The target is a bacterial type II secretion system protein GspG C-terminal domain-containing protein: MKMKQLALALLLISSLTACKAAEDAQKTIEEGAKLTTGQIDRAKVLSDLTQITGALATYRMQNEKYPDSLKDLNLSLNYPQDLEYDAKTGNVRSKTFPDL

The starting binder is an antibody Fv: VH: EVKLHQSGAELVNPGASVKISCKAPGYNFKSFLMEWVKQRPGHGLEWIGEINLKNGVSNYNEKFKDKATFTADTSSNTAYMQLSSLTSDDSAVYYCAKLSKRYWGQGTTVTVSS VL: DIELTQSPSSMYASLGERVTITCKASQDINKFVNWFQQKPGKSPKTLIYHASTLADGVPSRFSGSGSGQDYSLIISSLEFEDMGIYYCLQLAVLSFTFGGGTKLELK

Modelled complex:
């Protein structure tokens, strides 16, 4: 009987520990992503810009305006946070590689 | 009929302004974007920019942002382009066009006298 | 801005000859390219849109091809009425840009 109460206490402690570990892992992933922004791959940025260019042109041809957000294109992008988008003009640019 | 009709030729003094009109026929077009294009003699073609005839929103080529101003009269499907502070480099034929719909105006020749 | 490089800038060709004009873009333009012909004193006339679609009323001897950065206009058998200047235009990215043109003259 007393062993069931100890097992419940250990399960509660273990699940609280697992939640904290998951939170710490998520923070580490987010911090690692920020630290690797200087390692943005030029070829992958070019691939992102190519996909966006085609999708924006198609969207504009169909709607006679650009989407309010790049998210409306439903694209799988490598570095969405590296991109600057102007919804009025449809211009998109990489922060890291503005020459592209 | 689906035709773009532009205003007539202009002979103007340096430093003046000119306003070119382009009338699109009817709402049956189902297209509100109007493009403006410059062609100098012996030179290629340059996209100046575009205006949406329904809402007046414009996009300009950076080269022309201080030269050209677009307006529209939505009720008459008429686009306007004003060119300001004219110099000899502005002497050209100017076209309106619906580039994605393959329509061109007949062109408006602007001549800036010396 | 996207650069379009047309080649050749001018050429001579004989009646019945196959003519190829090329347009190379500085980046992938996803087939958002139009071709048009301009005769002296006339407005441009659209021949091909979206890289390969023939415009209404354009003779079937005209065709377009290409993808990515590389596009071509082809005249399968040159006729006298085909003399003029040919331009490509990219419609993928604002600002839109034109090729430098290809002047086609009878040999």
């Amino acid at each position: 009987m007393k062993m069931k109460q100890l097992a419940l206490a250990l399960l509660l402690i273990s699940s609280l520990t697992a939640c904290k570990a998951a939170e710490d892992a998520q923070k580490t992933i987010e911090e690692g992503a920020k630290l690797t922004t200087g390692q943005i791959d030029r070829a992958k940025v070019l691939s992102d810009l190519t996909q966006i260019t085609g999708a924006l042109a198609t969207y504009r041809m169909q709607n006679e305006k650009y989407p309010d957000s790049l998210k409306d294109l439903n694209l799988s992008l490598n570095y969405p946070q590296d991109l600057e988008y102007d919804a009025k003009t449809g211009n998109v640019r990489s922060k890291t590689f503005p020459d592209l | 009929e689906v035709k773009l009709h532009q205003s007539g030729a202009e002979l103007v003094n340096p430093g003046a302004s000119v306003k070119i009109s382009c009338k699109a026929p009817g709402y049956n077009f189902k297209s509100f974007l109007m493009e403006w294009v410059k062609q100098r003699p012996g030179h290629g073609l340059e996209w100046i920019g575009e205006i949406n005839l329904k809402n007046g929103v414009s996009n300009y080529n950076e080269k022309f942002k201080d030269k050209a101003t677009f307006t529209a009269d939505t009720s008459s499907n008429t686009a306007y382009m004003q060119l300001s502070s004219l110099t000899s480099d502005d002497s050209a034929v100017y076209y309106c066009a619906k580039l994605s719909k393959r329509y061109w105006g007949q062109g408006t020749t602007v001549t800036v006298s010396s | 801005d996207i650069e379009l490089t047309q080649s050749p800038s001018s050429m001579y060709a004989s009646l019945g000859e196959r003519v190829t004009i090329t347009c190379k873009a500085s980046q992938d333009i996803n087939k958002f390219v139009n071709w048009f012909q301009q005769k002296p004193g006339k407005s441009p006339k659209t021949l091909i849109y979206h890289a390969s679609t023939l415009a209404d009323g354009v003779p079937s001897r005209f065709s377009g091809s290409g993808s990515g950065q590389d596009y071509s206009l082809i005249i399968s058998s040159l006729e006298f009425e085909d003399m003029g200047i040919y331009y490509c235009l990219q419609l993928a990215v604002l600002s839109f840009t034109f090729g430098g043109g290809t002047k086609l003259e009878l040999k």

Binder residues carry the label VH or VL, and unlabelled residues belong to the target. Numbering is sequential along each chain, not by an antibody scheme. All structures, gains, losses and ties here are computed estimates, not measurements.

The site spans helical residues T50, T53, G54, A57, T58, R60 and M61 and loop residues E64, K65, Y66, K88 and T89. At the start, VH E35 and VH E50 form salt bridges with R60, while CDR-H1 meets E64. CDR-L1 lies along the helical surface, and CDR-L3 rests against R60, Y66 and T89. This Fv is the first working design, and only a design that improves on the working design replaces it.

Would a design with VH F32Y and VL N30Q bind better or worse than the starting Fv?

Prediction: Better, and both mutations are kept. In CDR-L1, VL N30 rests against G54, whereas the longer glutamine hydrogen bonds to the backbone of T50. In CDR-H1, VH Y32 keeps the phenylalanine's backbone hydrogen bond to E64. The glutamine's reach may explain the gain, but neither mutation is tested alone.

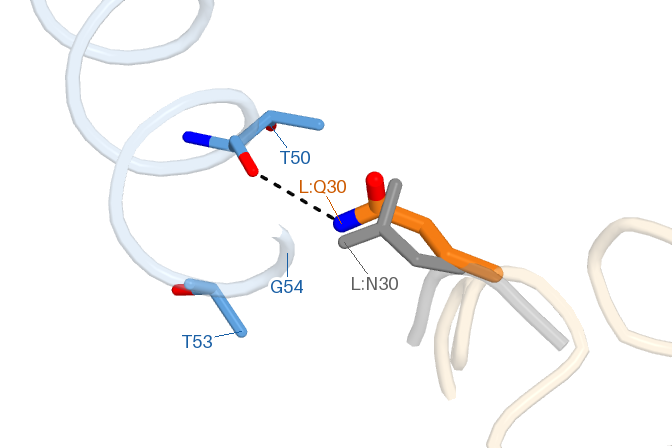
VL N30Q beside T50, T53 and G54, with the old side chain gray, the new one orange and target residues blue. Only one of the repeated predictions is pictured each time, with dashes for its possible hydrogen bonds; only those that persist from model to model count as bonds in the text.

Where does a design with VH N52Y and VL A92L land relative to the working design?

Prediction: Above it, so both carry forward. VH N52 in CDR-H2 has no lasting contact, but tyrosine lies against K65. VL A92 in CDR-L3 only grazes T53 and A57, while leucine settles onto T53. Both larger side chains plausibly fill empty space. Elsewhere, VH K98 gains a salt bridge with E64, VH S31 and VH Y32 lose their hydrogen bonds to it, and VL L94 leaves Y66.

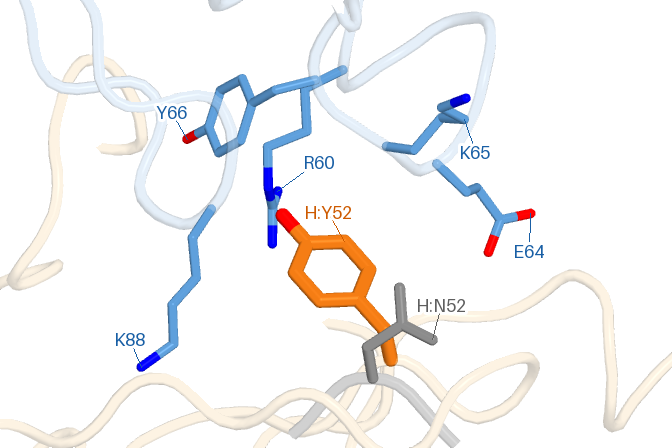
VH N52Y with R60, E64, K65, Y66 and K88.

With VH L33F and VH Y52W, would the binder hold the target more firmly?

Prediction: No, about as firmly as before, and neither is kept. VH L33 in CDR-H1 touches R60 and E64, with a backbone hydrogen bond to the latter; phenylalanine instead meets R60, K65 and Y66. VH W52 gives up the tyrosine's contact with K65 and only brushes K88, while VH K101 gains a salt bridge with E64. Gains and losses may cancel.

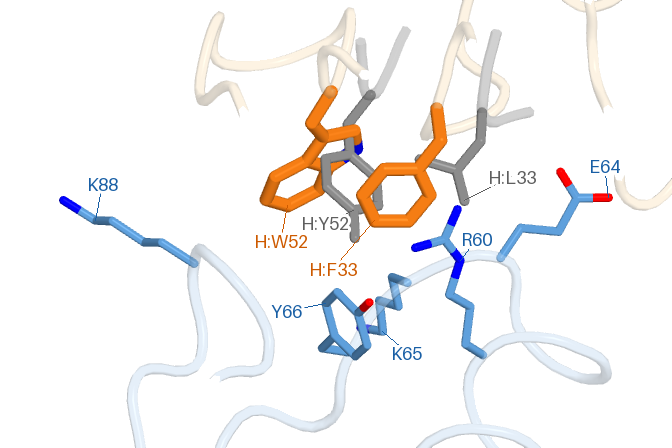
VH L33F and VH Y52W with R60, E64, K65, Y66 and K88.

Does the VH L99H design bind less well than the working design?

Prediction: Yes, less well, so leucine stays. Neither side chain at this CDR-H3 position keeps steady contact with the target, so the contacts do not explain the loss.

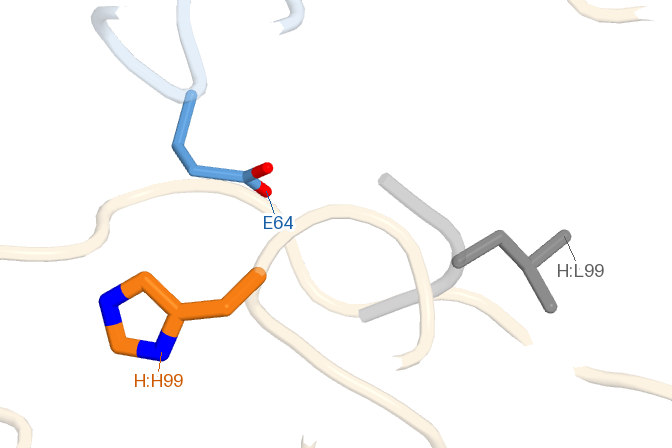
VH L99H near E64, with the old binder laid onto the new pose.

Suppose VL L92G is introduced. What happens to binding?

Prediction: It probably weakens greatly, and the mutation is dropped. VL L92 sits against T53, but the glycine design cannot be placed reliably on the target. Glycine removes the packing side chain and may also loosen CDR-L3.

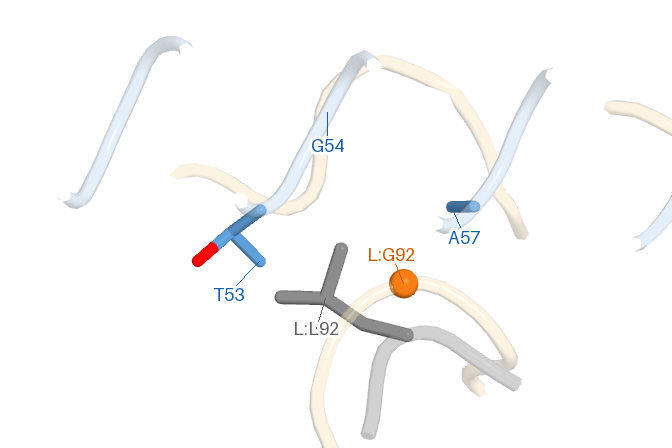
VL L92G with T53, G54 and A57.

Should VL F32L with VL L91Q be a worry for binding, or not?

Prediction: Yes, binding is expected to worsen, and neither is kept. VL F32 in CDR-L1 covers G54, A57 and T58, while leucine covers A57, T58 and M61. In CDR-L3, VL L91 skims A57, and glutamine leans on M61. VH L33 adds contacts with K65 and Y66 and a backbone-to-backbone hydrogen bond with E64. Losing a flat ring against the helix, or placing a polar amide beside methionine, could outweigh those additions.

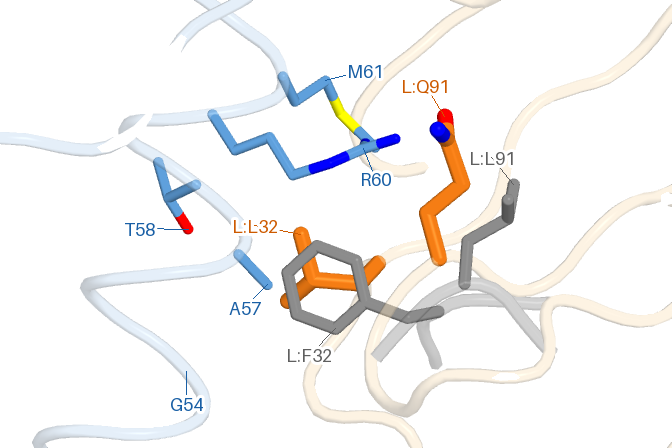
VL F32L and VL L91Q with G54, A57, T58, R60 and M61.

Would a design with VL L92P and VL L94Y bind better or worse than the working design?

Prediction: Far worse, so both leucines stay. They contact T53 and T89 respectively, and the mutant has no trustworthy pose to compare. Proline may distort CDR-L3, or tyrosine may be too bulky here.

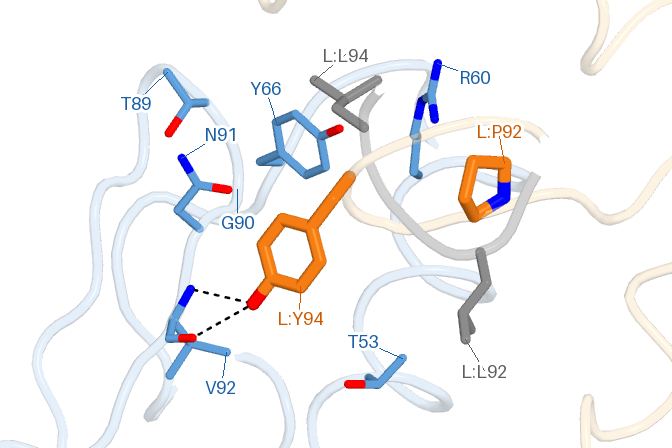
VL L92P and VL L94Y with target residues including T53, R60, Y66 and T89.

Where does a design with VH N59T and VL F32M land?

Prediction: Below the working design, which stands. VH N59 in CDR-H2 hydrogen bonds to the K88 backbone and touches T89, whereas threonine hardly reaches T89. VL M32 contacts A57 and M61 but gives up the ring's G54 and T58. Either loss could be responsible, even though VH S100 gains a hydrogen bond to R60 and contact with M61.

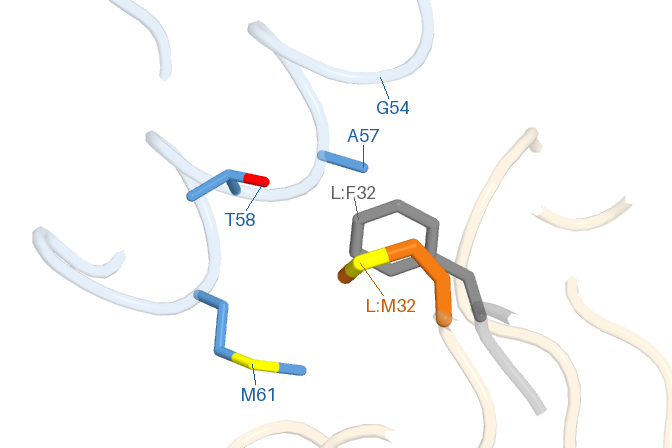
VL F32M with G54, A57, T58 and M61.

Given VH S31K and VH S58T, would the binder hold on more firmly?

Prediction: No, about as firmly, and neither carries forward. VH S31 in CDR-H1 now only grazes E64, and lysine finds no steady partner despite its complementary charge. In CDR-H2, VH S58 bonds to K88 through its backbone, as threonine also does. VH L33 loses contact with R60 at no evident net cost.

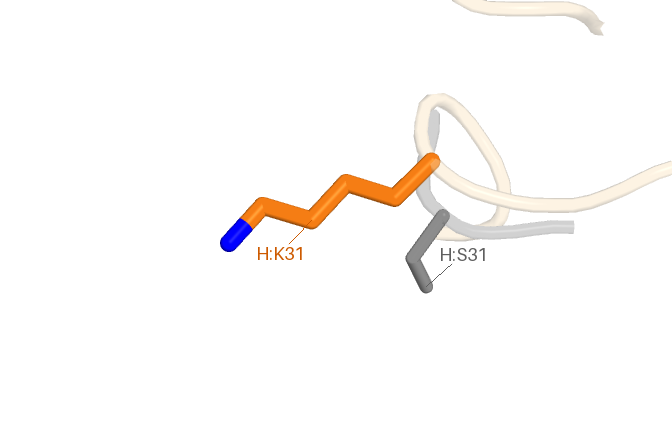
VH S31K, with the old binder laid onto the new pose and no target residue close enough to draw.

Does a design with VH L33F alone bind less well than the working design?

Prediction: No, it binds better and becomes the working design. Phenylalanine keeps the leucine's packing against R60 and E64 and adds Y66. The backbone hydrogen bond from this position to E64 goes, but VH Y52 gains a hydrogen bond to the E64 backbone. An aromatic ring plausibly suits the flat groups of arginine and tyrosine. The earlier tie suggests that VH Y52W offsets this benefit.

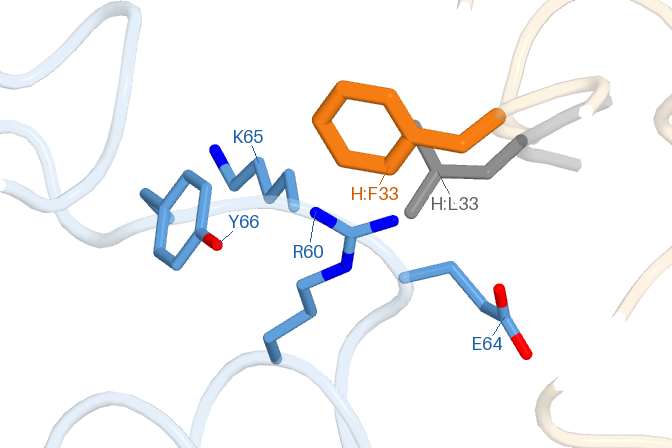
VH L33F with R60, E64, K65 and Y66.

Suppose VH V57T and VH L99H are introduced together. What happens to binding?

Prediction: It probably weakens, and both are dropped. Threonine rests on K88 just as VH V57 does in CDR-H2, and VH H99, like the leucine, has no steady contact. VH Y52 loses its bond to the E64 backbone. Histidine is the likelier cause, given its earlier result alone.

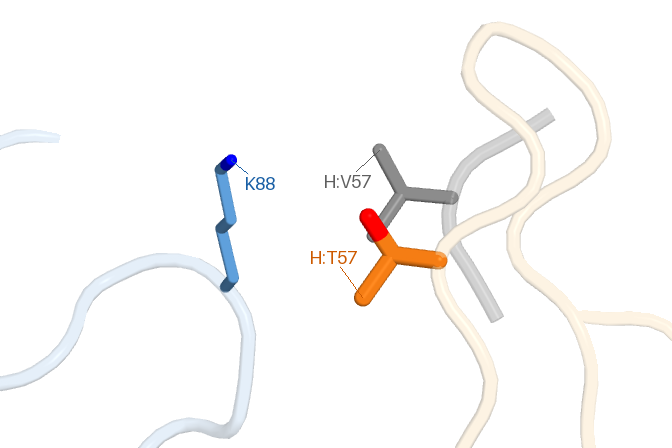
VH V57T beside K88.

Should VH S100R with VL F96Y be a worry for binding, or not?

Prediction: Yes, binding is expected to worsen, so neither is kept. VH S100 in CDR-H3 lightly touches E64, while arginine brings a positive charge close to R60. In CDR-L3, VL Y96 retains the phenylalanine's packing against R60 and adds a hydrogen bond to it. VH Y52 loses its bond to E64. Charge repulsion may outweigh whatever the new hydroxyl offers.

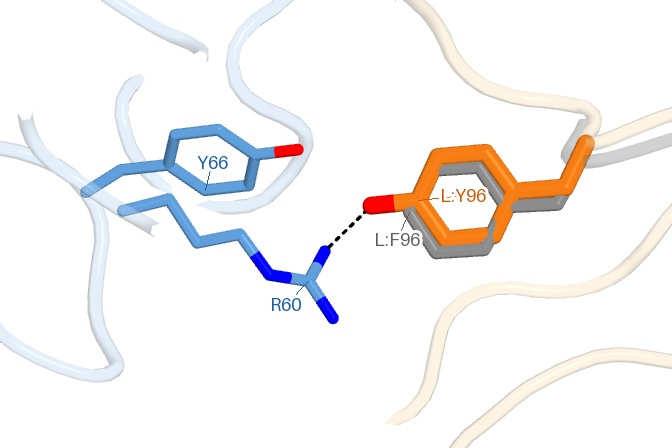
VL F96Y with R60 and Y66.

Would a design with VH F29S and VH K54G bind better or worse?

Prediction: Neither; it is about the same, and the working design stands. These positions, in CDR-H1 and CDR-H2, make no lasting target contact before or after. The bond from VH Y52 to E64 disappears here too, which suggests that it is not decisive.

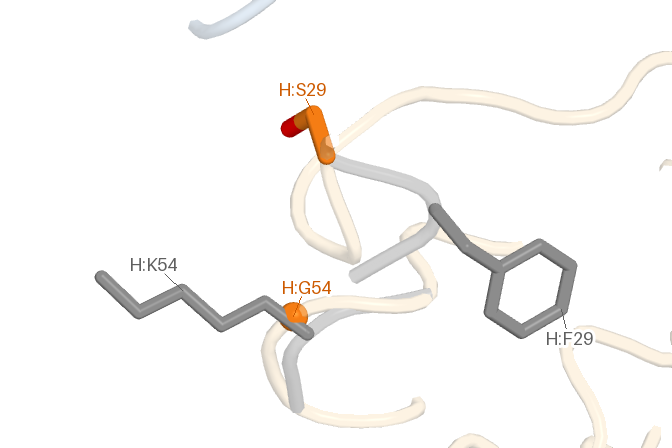
VH F29S and VH K54G, with the old binder laid onto the new pose and no target residue close enough to draw.

Where does a design with VH S31G and VL H50L land relative to the working design?

Prediction: On par, so neither is adopted. VH G31 grazes E64 much as serine does. In CDR-L2, leucine turns the faint touch of VL H50 on M61 into nonpolar packing, yet the pair brings no net gain.

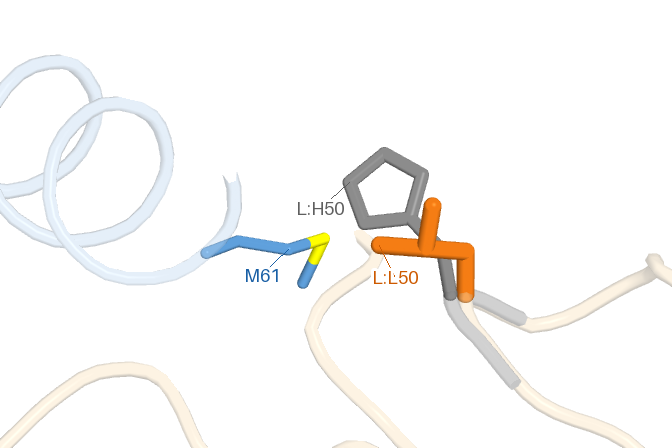
VL H50L beside M61.

With VH Y52D and VL L94Q, would the binder hold the target more firmly?

Prediction: No, less firmly, and both are dropped. VH D52 loses the tyrosine's packing against K65 and its bond to the E64 backbone. Aspartate is probably too short to pair with K65. VL Q94 keeps the leucine's contact with T89 and adds a hydrogen bond to Y66, so the lost ring is the likelier cause, though it is not tested separately.

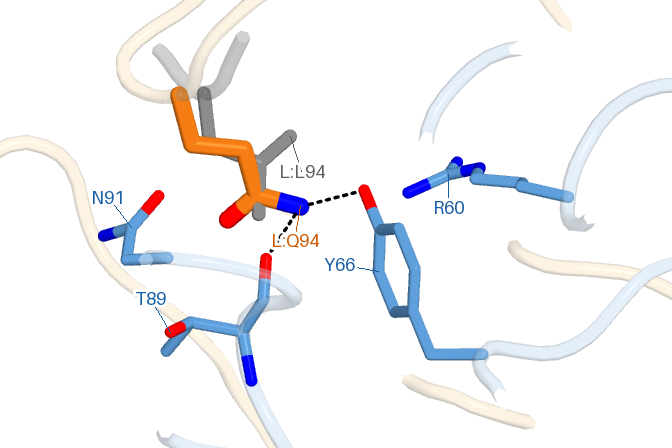
VL L94Q with R60, Y66, T89 and N91.

Does the VL Q30Y design bind less well than the working design?

Prediction: Yes, less well, so glutamine stays. Tyrosine lies against T50 but lacks the glutamine's hydrogen bond to its backbone. A flexible amide seems to serve this spot better than a ring.

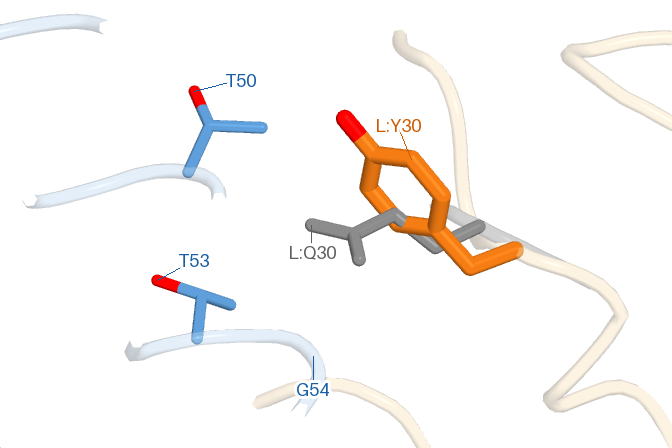
VL Q30Y with T50, T53 and G54.

Suppose VH L99H is introduced alone, now that VH F33 is in place. What happens to binding?

Prediction: It probably weakens again, and leucine is retained. Neither residue holds a target contact, so the cause may be indirect, perhaps a change in the shape of CDR-H3.

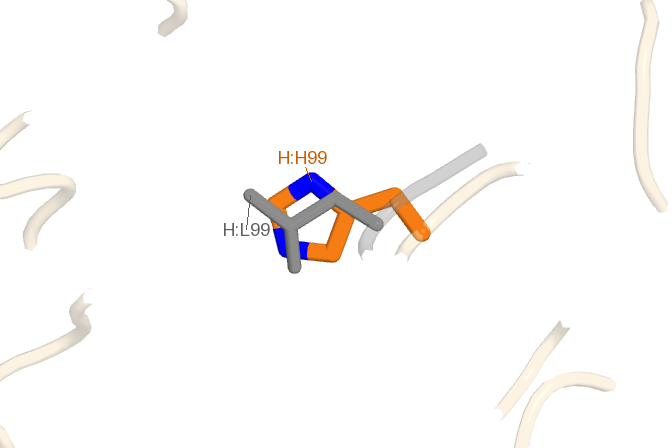
VH L99H, with no target residue close enough to draw.

The best design overall carries VH F32Y, VH L33F, VH N52Y, VL N30Q and VL A92L: VH: EVKLHQSGAELVNPGASVKISCKAPGYNFKSYFMEWVKQRPGHGLEWIGEIYLKNGVSNYNEKFKDKATFTADTSSNTAYMQLSSLTSDDSAVYYCAKLSKRYWGQGTTVTVSS VL: DIELTQSPSSMYASLGERVTITCKASQDIQKFVNWFQQKPGKSPKTLIYHASTLADGVPSRFSGSGSGQDYSLIISSLEFEDMGIYYCLQLLVLSFTFGGGTKLELK

It is predicted to bind far better than the starting Fv, with moderate confidence in the modelled interface.

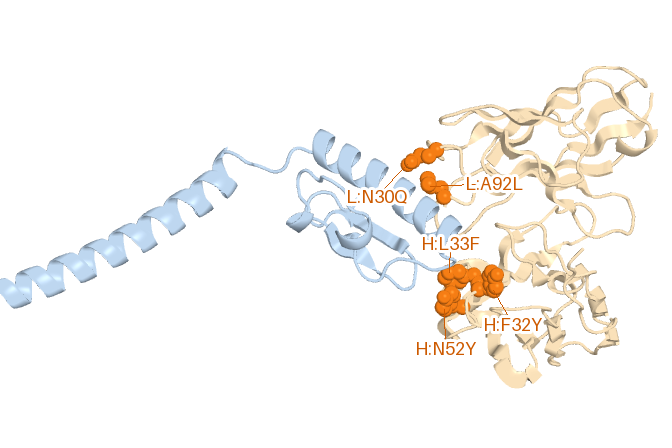
The whole final complex, with the target pale blue, the binder pale orange and side chains that differ from the start as orange spheres.

Against this target, the predictions favor complementary charges surrounded by aromatic rings. Acidic VH E35 and VH E50 pair with R60, and basic VH K98 and VH K101 pair with E64. Around them, VH F33 spans R60, E64 and Y66, VH Y52 meets K65, VH Y32 touches E64, and VL F96 rests on R60.

Along the helix, they favor an amide that reaches the T50 backbone at VL Q30, a ring over A57 and T58 at VL F32, and a sizeable nonpolar side chain against T53 at VL L92. Nonpolar VH V57 and VL L94, with the amide of VH N59, cover K88 and T89.

The predictions argue most strongly against VL L92G and the pairing of VL L92P with VL L94Y, and also against VL Q30Y and VH L99H. Paired mutations suggest, less certainly, avoiding a positive charge near R60, a switch to threonine at VH N59, and the loss of the rings at VL F32 and VH Y52.